# An Antibody Fv Against a Glaciecola Four Helix Bundle Protein

The surface that the binder covers on this four helix bundle protein from Glaciecola is mostly helical, with a short loop, and mixes aromatic and aliphatic side chains with charges of both signs. The binder is an antibody Fv, whose residues are labelled HC (heavy chain) or LC (light chain) and numbered sequentially along each chain. All structures are computed, and every binding outcome is predicted from a modelled interface rather than measured.

Target sequence: MYQYQLDSYERAVRAQNCGHDVDIIDCYVHLGLQRAQQCQTGADTRRVYFRVISTLEEAMCDHLLSAHWRQHCFRVIKRLTPLIFEILNENEYRKLIAKISSLAEYFLPTKRSQQSR

Starting design: VH: EVKLEESGGGLVQPGGSLKLSCAASGFTLDDYQMSWVRQTPDKRLELVAATSKGGRRIYYPDSVKGRFTISRDRAKNTLYLQMSSLKSEDTAMYYCTRTSDRSPGLFDYWGQGTLVTVSA VL: DIVMTQSQKFMSTSVGDRVTVTCKASQNGIINVAWYQQKPGQSPKGLIYSDDFRASGVPDRFIGSGSGTDFTLTISNVQSGDLAEYFCQQYDGLPRTFGAGTKLELK

Computed backbone of the complex, before any changes:
């Protein structure tokens, strides 16, 4: 049951094709975290967390999606960092945070420059 | 009721050693990230050791790496900080802290602190 | 290390005022900021996490804000019990680092 829901929400997050309410993004993350809690191994848990983060990262960087949607994906990634710290070694954590930080700086508008890039 | 109580501080000469204890009650230490944070006389706060849930990962900043060791005793529900090769700049109030699950990232409980003075 | 700079060491205020404590990070990126209150003779107490979320039991007159490198804690309608030292902390960089503190004093 929840496997089909996760896949469905994941597609909706990537495409913003089930409305513009960012609650869809929050539901996706909730389902992904539930899936990770049910995993039997640390490796499977990591795969689910990386799947969720990768989906949010891809949506954040997709300029065809609304700015509000893309910014919400970034806010959700920020809220996940304590969890990510728990599952990665120090080098993996530093690299992931640095990558997402660079992508957010490049792809997300600032409040003062919403009209210009 | 969540409580953290540090002990083991005192006066020690440079090069000496101390072992700090943090007795936890009202929760299981292994279920939380735990840290040691010191406050120097000028009121500056510095994290000096951290351990993840279950002790899987341990972190030390460069200022104390190789000299400080964080550990826990599950049976006693107690966190430790073994300090060696102590220097005058290690003089501080040492706090034991817990990282919140409900307010992720926040240190939600702190002990009262134990004073370490390193002086010739 | 990420340096968190609180440029004001002391701020004077009166009961009922609005005061803003600032904190600047030394680099860009993912920077989650927490704020702590420390009263004389007491341990620090968490107020704000993830830039703008209040910890449980914290009055809504404490408002966290910020993005990029610039972060603030605003205290509206200052009460006498709010006279304390305030520290910002970033917790995404390793190590976690604190600002030097801002002491809020009665005028």
């Amino acid at each position: 049951m929840y496997q089909y829901q996760l896949d469905s929400y994941e597609r909706a997050v990537r495409a913003q094709n089930c409305g513009h309410d960012v609650d869809i993004i929050d539901c996706y993350v909730h389902l992904g975290l539930q899936r990770a809690q049910q995993c039997q191994t640390g490796a499977d848990t990591r795969r689910v967390y990386f799947r969720v983060i990768s989906t949010l990262e891809e949506a954040m960087c997709d300029h065809l999606l609304s700015a509000h949607w893309r910014q919400h994906c970034f806010r959700v990634i920020k809220r996940l960092t304590p969890l990510i710290f728990e599952i990665l070694n120090e080098n993996e954590y530093r690299k992931l945070i640095a990558k997402i930080s660079s992508l957010a700086e490049y792809f997300l508008p600032t409040k003062r420059s919403q009209q210009s890039r | 009721e969540v409580k953290l109580e540090e002990s083991g501080g005192g006066l020690v000469q440079p090069g000496g050693s101390l072992k700090l204890s943090c007795a936890a009650s009202g929760f299981t230490l292994d279920d939380y990230q735990m840290s040691w944070v010191r406050q120097t006389p000028d009121k500056r706060l510095e994290l000096v050791a951290a351990t993840s849930k279950g002790g899987r990962r341990i972190y030390y900043p460069d200022s104390v790496k190789g000299r400080f060791t964080i550990s826990r005793d599950r049976a006693k529900n107690t966190l430790y900080l073994q300090m060696s090769s102590l220097k005058s700049e290690d003089t501080a109030m040492y706090y034991c802290t817990r990282t919140s699950d409900r307010s992720p990232g926040l240190f939600d409980y702190w002990g009262q602190g134990t004073l370490v003075t390193v002086s010739a | 290390d990420i340096v968190m700079t609180q440029s004001q060491k002391f701020m004077s205020t009166s009961v009922g005022d609005r005061v803003t404590v600032t904190c600047k990070a030394s680099q860009n990126g993912i920077i989650n900021v927490a704020w702590y209150q420390q009263k004389p003779g007491q341990s620090p107490k968490g107020l704000i996490y993830s830039d703008d979320f209040r910890a449980s039991g914290v009055p809504d007159r404490f408002i966290g804000s910020g993005s990029g490198t610039d972060f603030t804690l605003t205290i509206s309608n200052v009460q006498s019990g709010d006279l304390a030292e305030y520290f910002c902390q970033q917790y995404d960089g390793l190590p976690r680092t604190f600002g030097a503190g801002t002491k809020l004093e009665l005028k």

Each trial makes one mutation in the incumbent, the best design so far, and is judged against it.

## CDR-L1 and CDR-H3 against the helices

Trial 1, LC I30->E, is predicted to bind much worse. In CDR-L1, the isoleucine nestles among target F74, K78, I97, I100 and S101, and its backbone hydrogen bonds to S101. The variant cannot be placed reliably on the target, but a likely cause is the cost of burying a carboxylate in a largely hydrophobic patch.

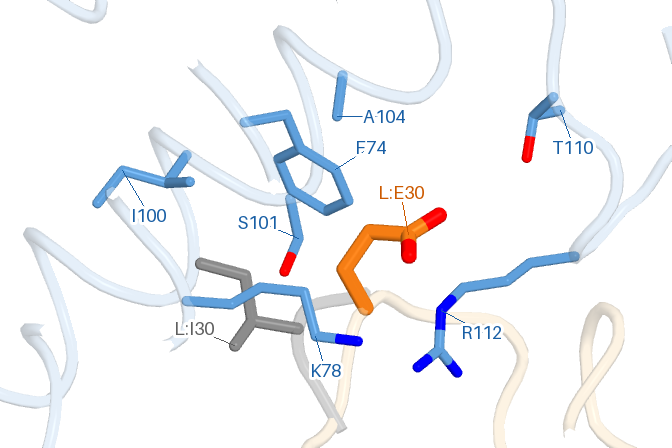
LC I30->E, with the old side chain gray, the new one orange and target residues including F74, K78, I100 and S101 blue. Only one of the repeated predictions is pictured each time, with dashes for its possible hydrogen bonds; some don't hold up in repeat predictions, and the text doesn't count them.

With HC P104->A in trial 2, predicted binding is much weaker. This CDR-H3 proline rests against target P82, and the alanine variant has no dependable binding geometry. Proline offers both a nonpolar ring and a restricted backbone, so the loss may reflect poorer packing, a looser loop or both.

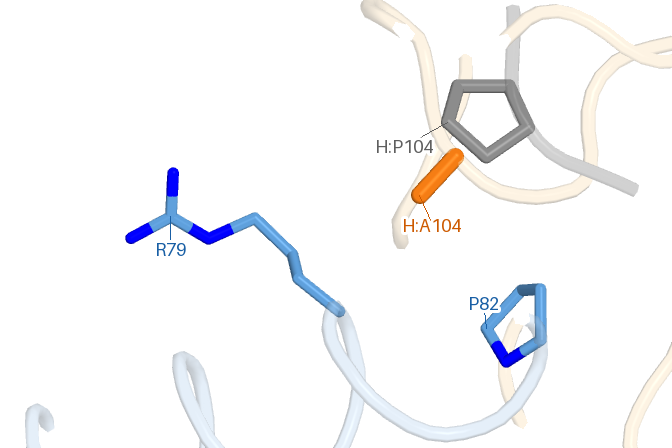
HC P104->A beside target R79 and P82.

Trial 3 makes LC G29->L, and predicted affinity is far lower. The CDR-L1 glycine only grazes target S101, and the leucine's contacts are uncertain. Glycine may allow a backbone shape or a close approach that a bulky side chain prevents.

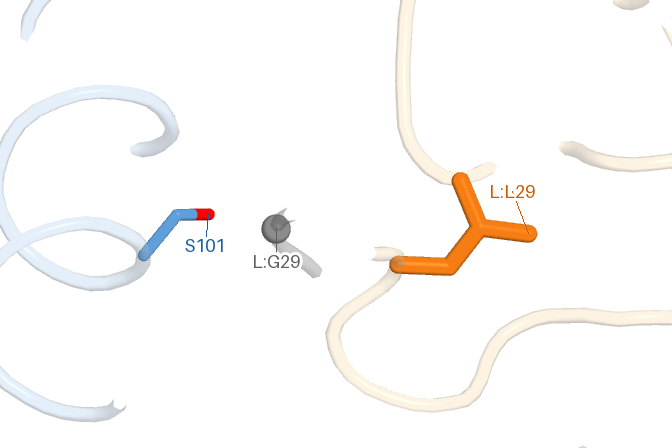
LC G29->L, overlaid on the earlier design's pose, near target S101.

LC N32->R, in trial 4, is predicted to diminish binding greatly. This CDR-L1 asparagine lies against target K78 and hydrogen bonds to its backbone and to target T81. No trustworthy complex emerges with arginine, which is plausibly too long for those bonds and would bring positive charge near target K78 and R79. The starting design remains the incumbent.

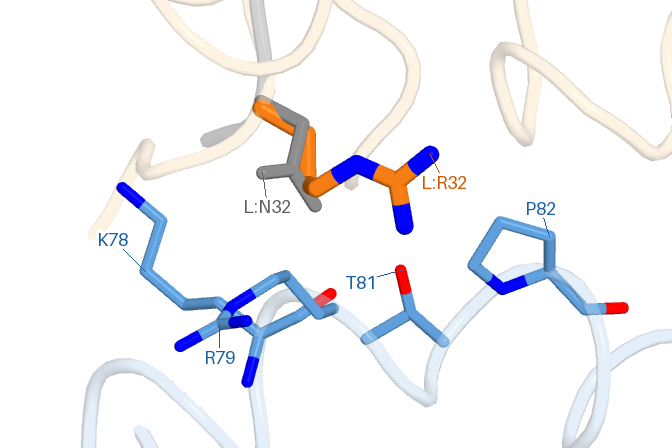
LC N32->R, overlaid on the earlier design's pose, with target K78, R79, T81 and P82.

## CDR-H2 at target E86 and CDR-L1 at target S101

In trial 5, HC S52->H is predicted to boost binding. The CDR-H2 serine scarcely reaches target E86, whereas histidine packs against target F85 and E86 and hydrogen bonds to the E86 backbone. A ring that both fills space and makes a polar contact appears to outweigh the loss of a hydrogen bond from HC R57 to the target L88 backbone. The mutation is carried forward.

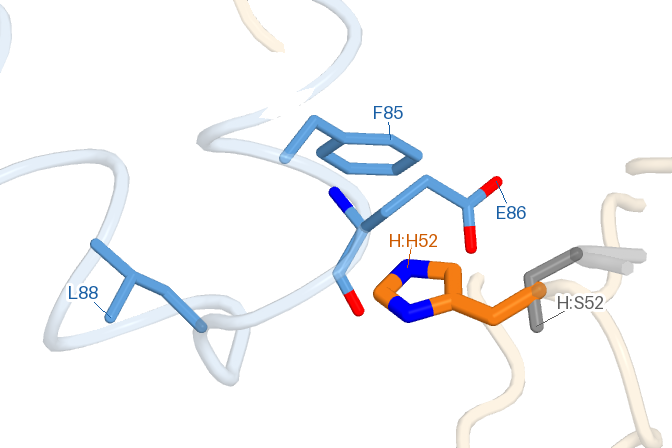
HC S52->H with target F85, E86 and L88.

Trial 6 applies LC G29->L to this new incumbent, and predicted binding is again much weaker. Glycine here brushes target F74 and S101, while the variant again lacks a reliable placement. The repeat suggests a problem local to CDR-L1 that HC H52 does not relieve.

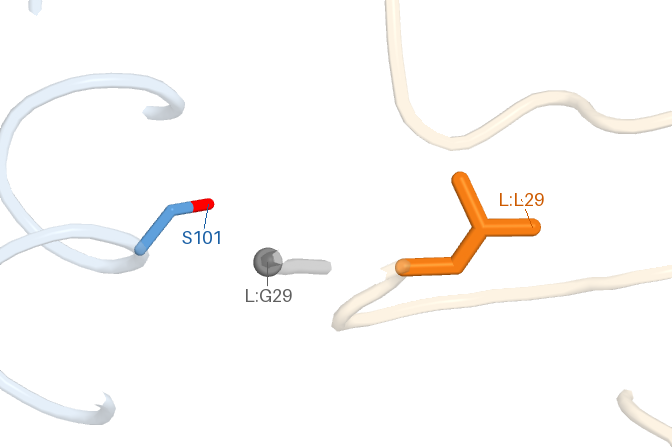
LC G29->L beside target S101, superimposed on the earlier design's pose.

HC K53->A, in trial 7, is predicted to bind worse. The CDR-H2 lysine lies along target E86 and hydrogen bonds to it through its own backbone, while alanine keeps only a glancing contact. Other contacts shift: LC D52 gains a salt bridge to target R75, but HC Q33 and HC Y59 lose their packing on target F85 and E90, respectively. A long, positive side chain probably suits the neighbouring glutamate better, and lysine stays.

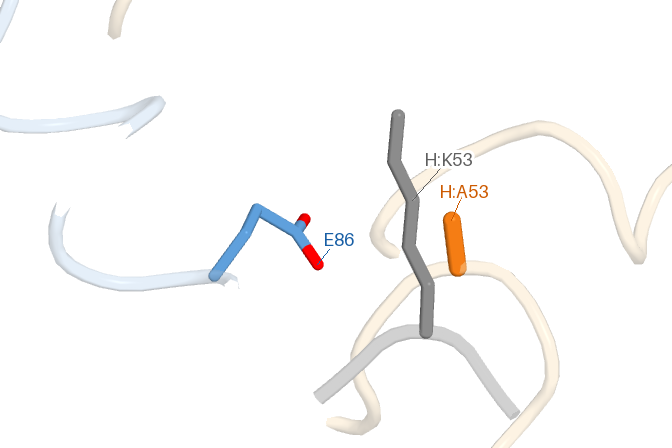
HC K53->A next to target E86.

Trial 8 returns to LC I30->E, and predicted affinity is far lower than the incumbent's. Isoleucine still covers target F74, K78, I97 and I100, and the glutamate variant's position is again uncertain. The same outcome in two backgrounds supports the inference that this patch accepts a negative charge poorly, and isoleucine is retained.

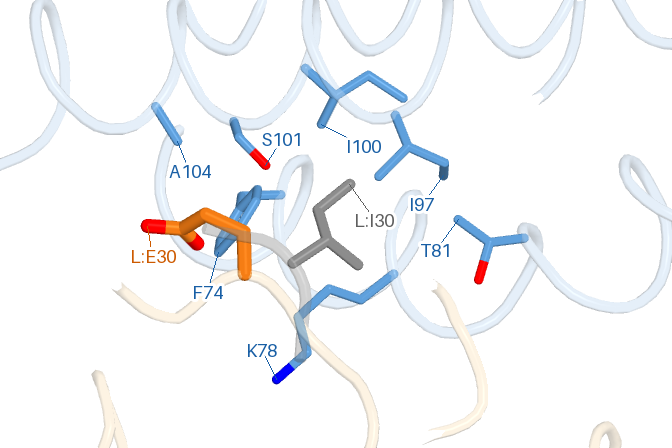
LC I30->E among target F74, K78, T81, I97, I100 and S101.

## CDR-L3 and CDR-H2 around the target loop

With LC P95->R in trial 9, predicted binding is much stronger. The CDR-L3 proline has no consistent contact with the target, and the arginine sits close to target R94, a pairing of like charges that does not explain the gain. Across the interface, HC H52 gains a hydrogen bond to target E86, and HC R57 trades a bond to the E86 backbone for one to the backbone of target F85, against which it now packs. HC K53 loses its backbone bond to E86, and HC Q33 its packing on F85. Replacing proline may let the Fv settle differently, though this is only an inference. LC R95 joins HC H52 in the incumbent.

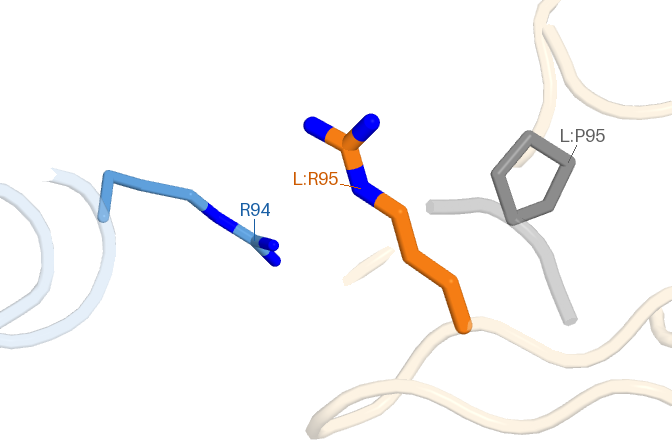
LC P95->R near target R94, with the old binder overlaid on the new pose.

Trial 10, HC R57->Q, is predicted to be damaging. This CDR-H2 arginine hydrogen bonds to the backbones of target F85 and L88, packs against F85 and forms a salt bridge with target E90. Glutamine, shorter and neutral, keeps only the packing. A new bond from HC R56 to the target E86 backbone apparently does not compensate.

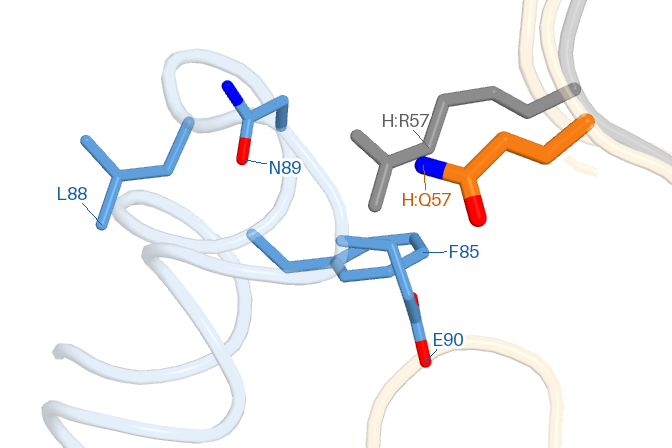
HC R57->Q with target F85, L88, N89 and E90.

Trial 11 makes HC R57->F, and predicted affinity is lower. Phenylalanine leans on target N89, but its ring can supply neither the hydrogen bonds nor the salt bridge. HC R56 again gains a bond to the target E86 backbone. Together with glutamine, this suggests that packing alone is insufficient here, and arginine remains.

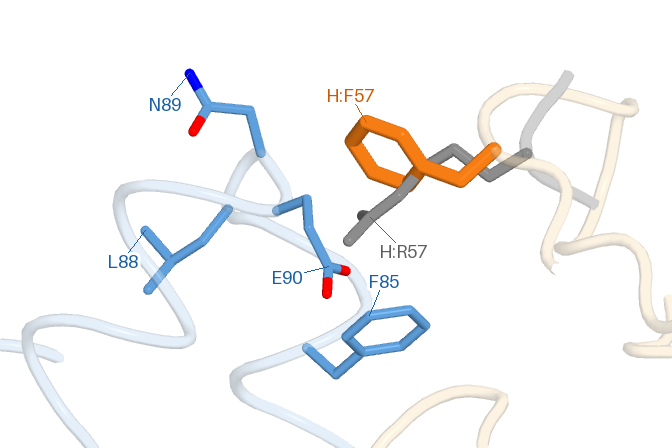
HC R57->F beside target F85, L88, N89 and E90.

LC G93->H, in trial 12, is predicted to diminish binding. The CDR-L3 glycine makes only slight contact with target F85 and Y93, whereas histidine packs against both and hydrogen bonds to target R94. Its neighbour LC L94, however, loses its hold on F85. The new contacts may be worth less than that hydrophobic packing, or the loop may need glycine's flexibility. The incumbent is unchanged.

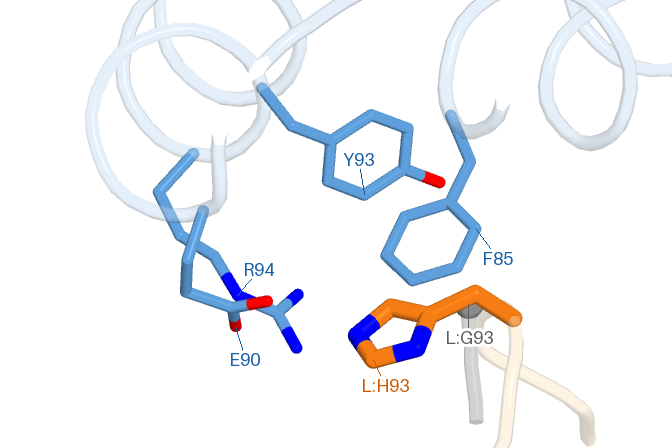
LC G93->H with target F85, E90, Y93 and R94.

In trial 13, HC R57->K is predicted to be tolerated, leaving binding about the same. Lysine keeps the bonds to the target F85 and L88 backbones and the packing on F85, but lacks the salt bridge to target E90. Among other shifts, HC K53 gains a salt bridge to target E86 as HC H52 loses its hydrogen bond there. The three substitutions suggest that a long, positive donor reaching the target backbone matters more than the E90 pairing, although changes elsewhere may compensate. The incumbent keeps arginine.

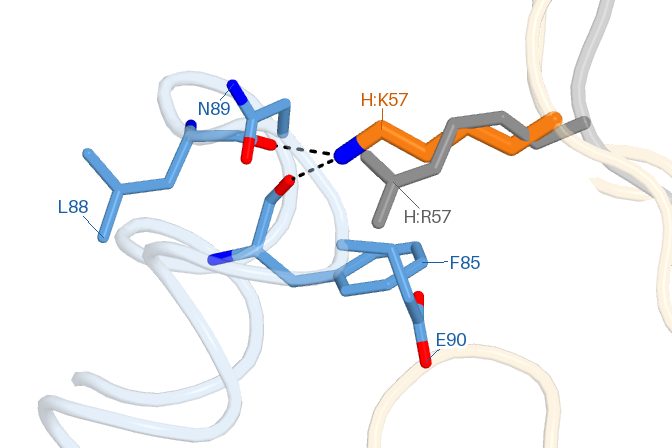
HC R57->K near target F85, L88, N89 and E90.

With LC D92->S in trial 14, predicted binding is weaker. The CDR-L3 aspartate hydrogen bonds to target Y93 and forms a salt bridge with target R94, and serine preserves only the hydrogen bond. The LC G93 backbone gains a bond to Y93, and HC R57 gains packing on target N89, but the missing charge seems to count for more. Aspartate is retained.

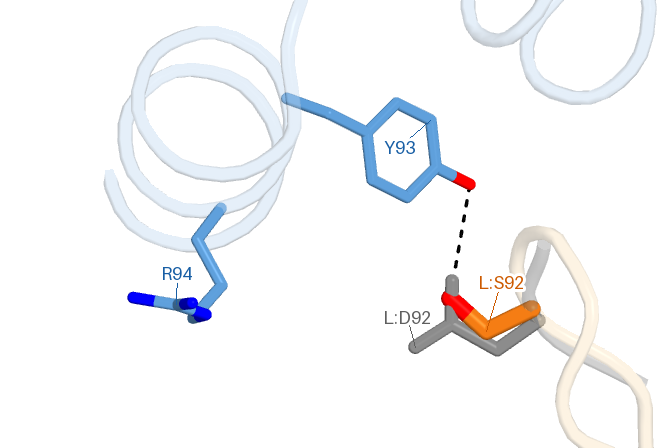
LC D92->S with target Y93 and R94.

## CDR-L2 at target R75 and R79

Trial 15, LC F53->L, is predicted to be advantageous. The CDR-L2 phenylalanine lies against target R75 and R79, while leucine contacts only R79. Elsewhere, HC K53 gains a salt bridge to target E86, and HC R57 and LC I30 gain packing on target N89 and K78, respectively. Packing is lost between HC H52 and target E86, LC I30 and target S101, and LC S50 and target R79. The local contacts do not explain the improvement, so the smaller side chain may act by letting the wider interface adjust. The mutation is kept.

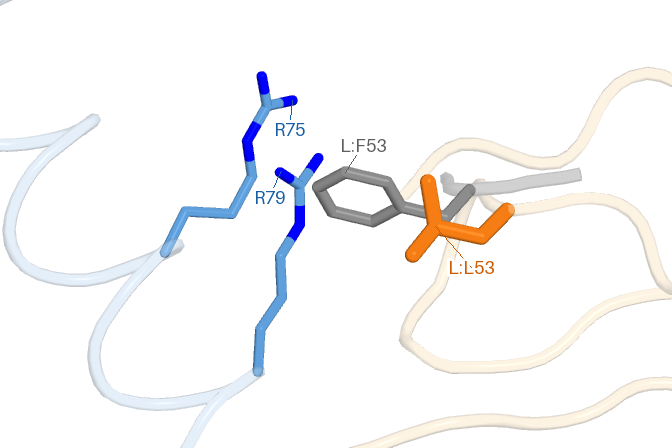
LC F53->L beside target R75 and R79.

## The interface as a whole

The best design combines HC S52->H, LC P95->R and LC F53->L. It is predicted to bind much better than the starting design, and its interface is modelled with confidence.

Final design: VH: EVKLEESGGGLVQPGGSLKLSCAASGFTLDDYQMSWVRQTPDKRLELVAATHKGGRRIYYPDSVKGRFTISRDRAKNTLYLQMSSLKSEDTAMYYCTRTSDRSPGLFDYWGQGTLVTVSA VL: DIVMTQSQKFMSTSVGDRVTVTCKASQNGIINVAWYQQKPGQSPKGLIYSDDLRASGVPDRFIGSGSGTDFTLTISNVQSGDLAEYFCQQYDGLRRTFGAGTKLELK

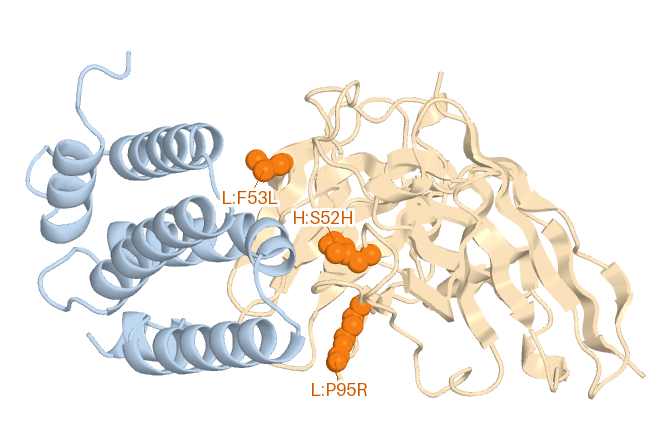
The whole final complex, with the target pale blue, the binder pale orange and the side chains that differ from the start as orange spheres.

The predictions favor nonpolar side chains on the target's hydrophobic patches: LC I30 against F74, I97 and I100, HC P104 against P82, and probably LC L94 against F85. They also favor histidine over serine at HC 52, beside target F85, and leucine over phenylalanine at LC 53, beside target R79.

Around these, the models favor a compact asparagine at LC 32 for target K78 and T81, lysine at HC 53 for target E86, arginine or lysine at HC 57 for the target F85 and L88 backbones, and aspartate at LC 92 for target Y93 and R94. Arginine is strongly favored over proline at LC 95, where it forms a salt bridge with target E90 in the final model despite staying near R94. LC D51 and LC D52 pair with the basic stretch of target R75, K78 and R79, although no trial tests them.

The predictions argue against a negative charge at LC 30, bulky replacements for the glycines at LC 29 and LC 93, arginine at LC 32, alanine at HC 53 or HC 104, and removing the charge at HC 57 or LC 92.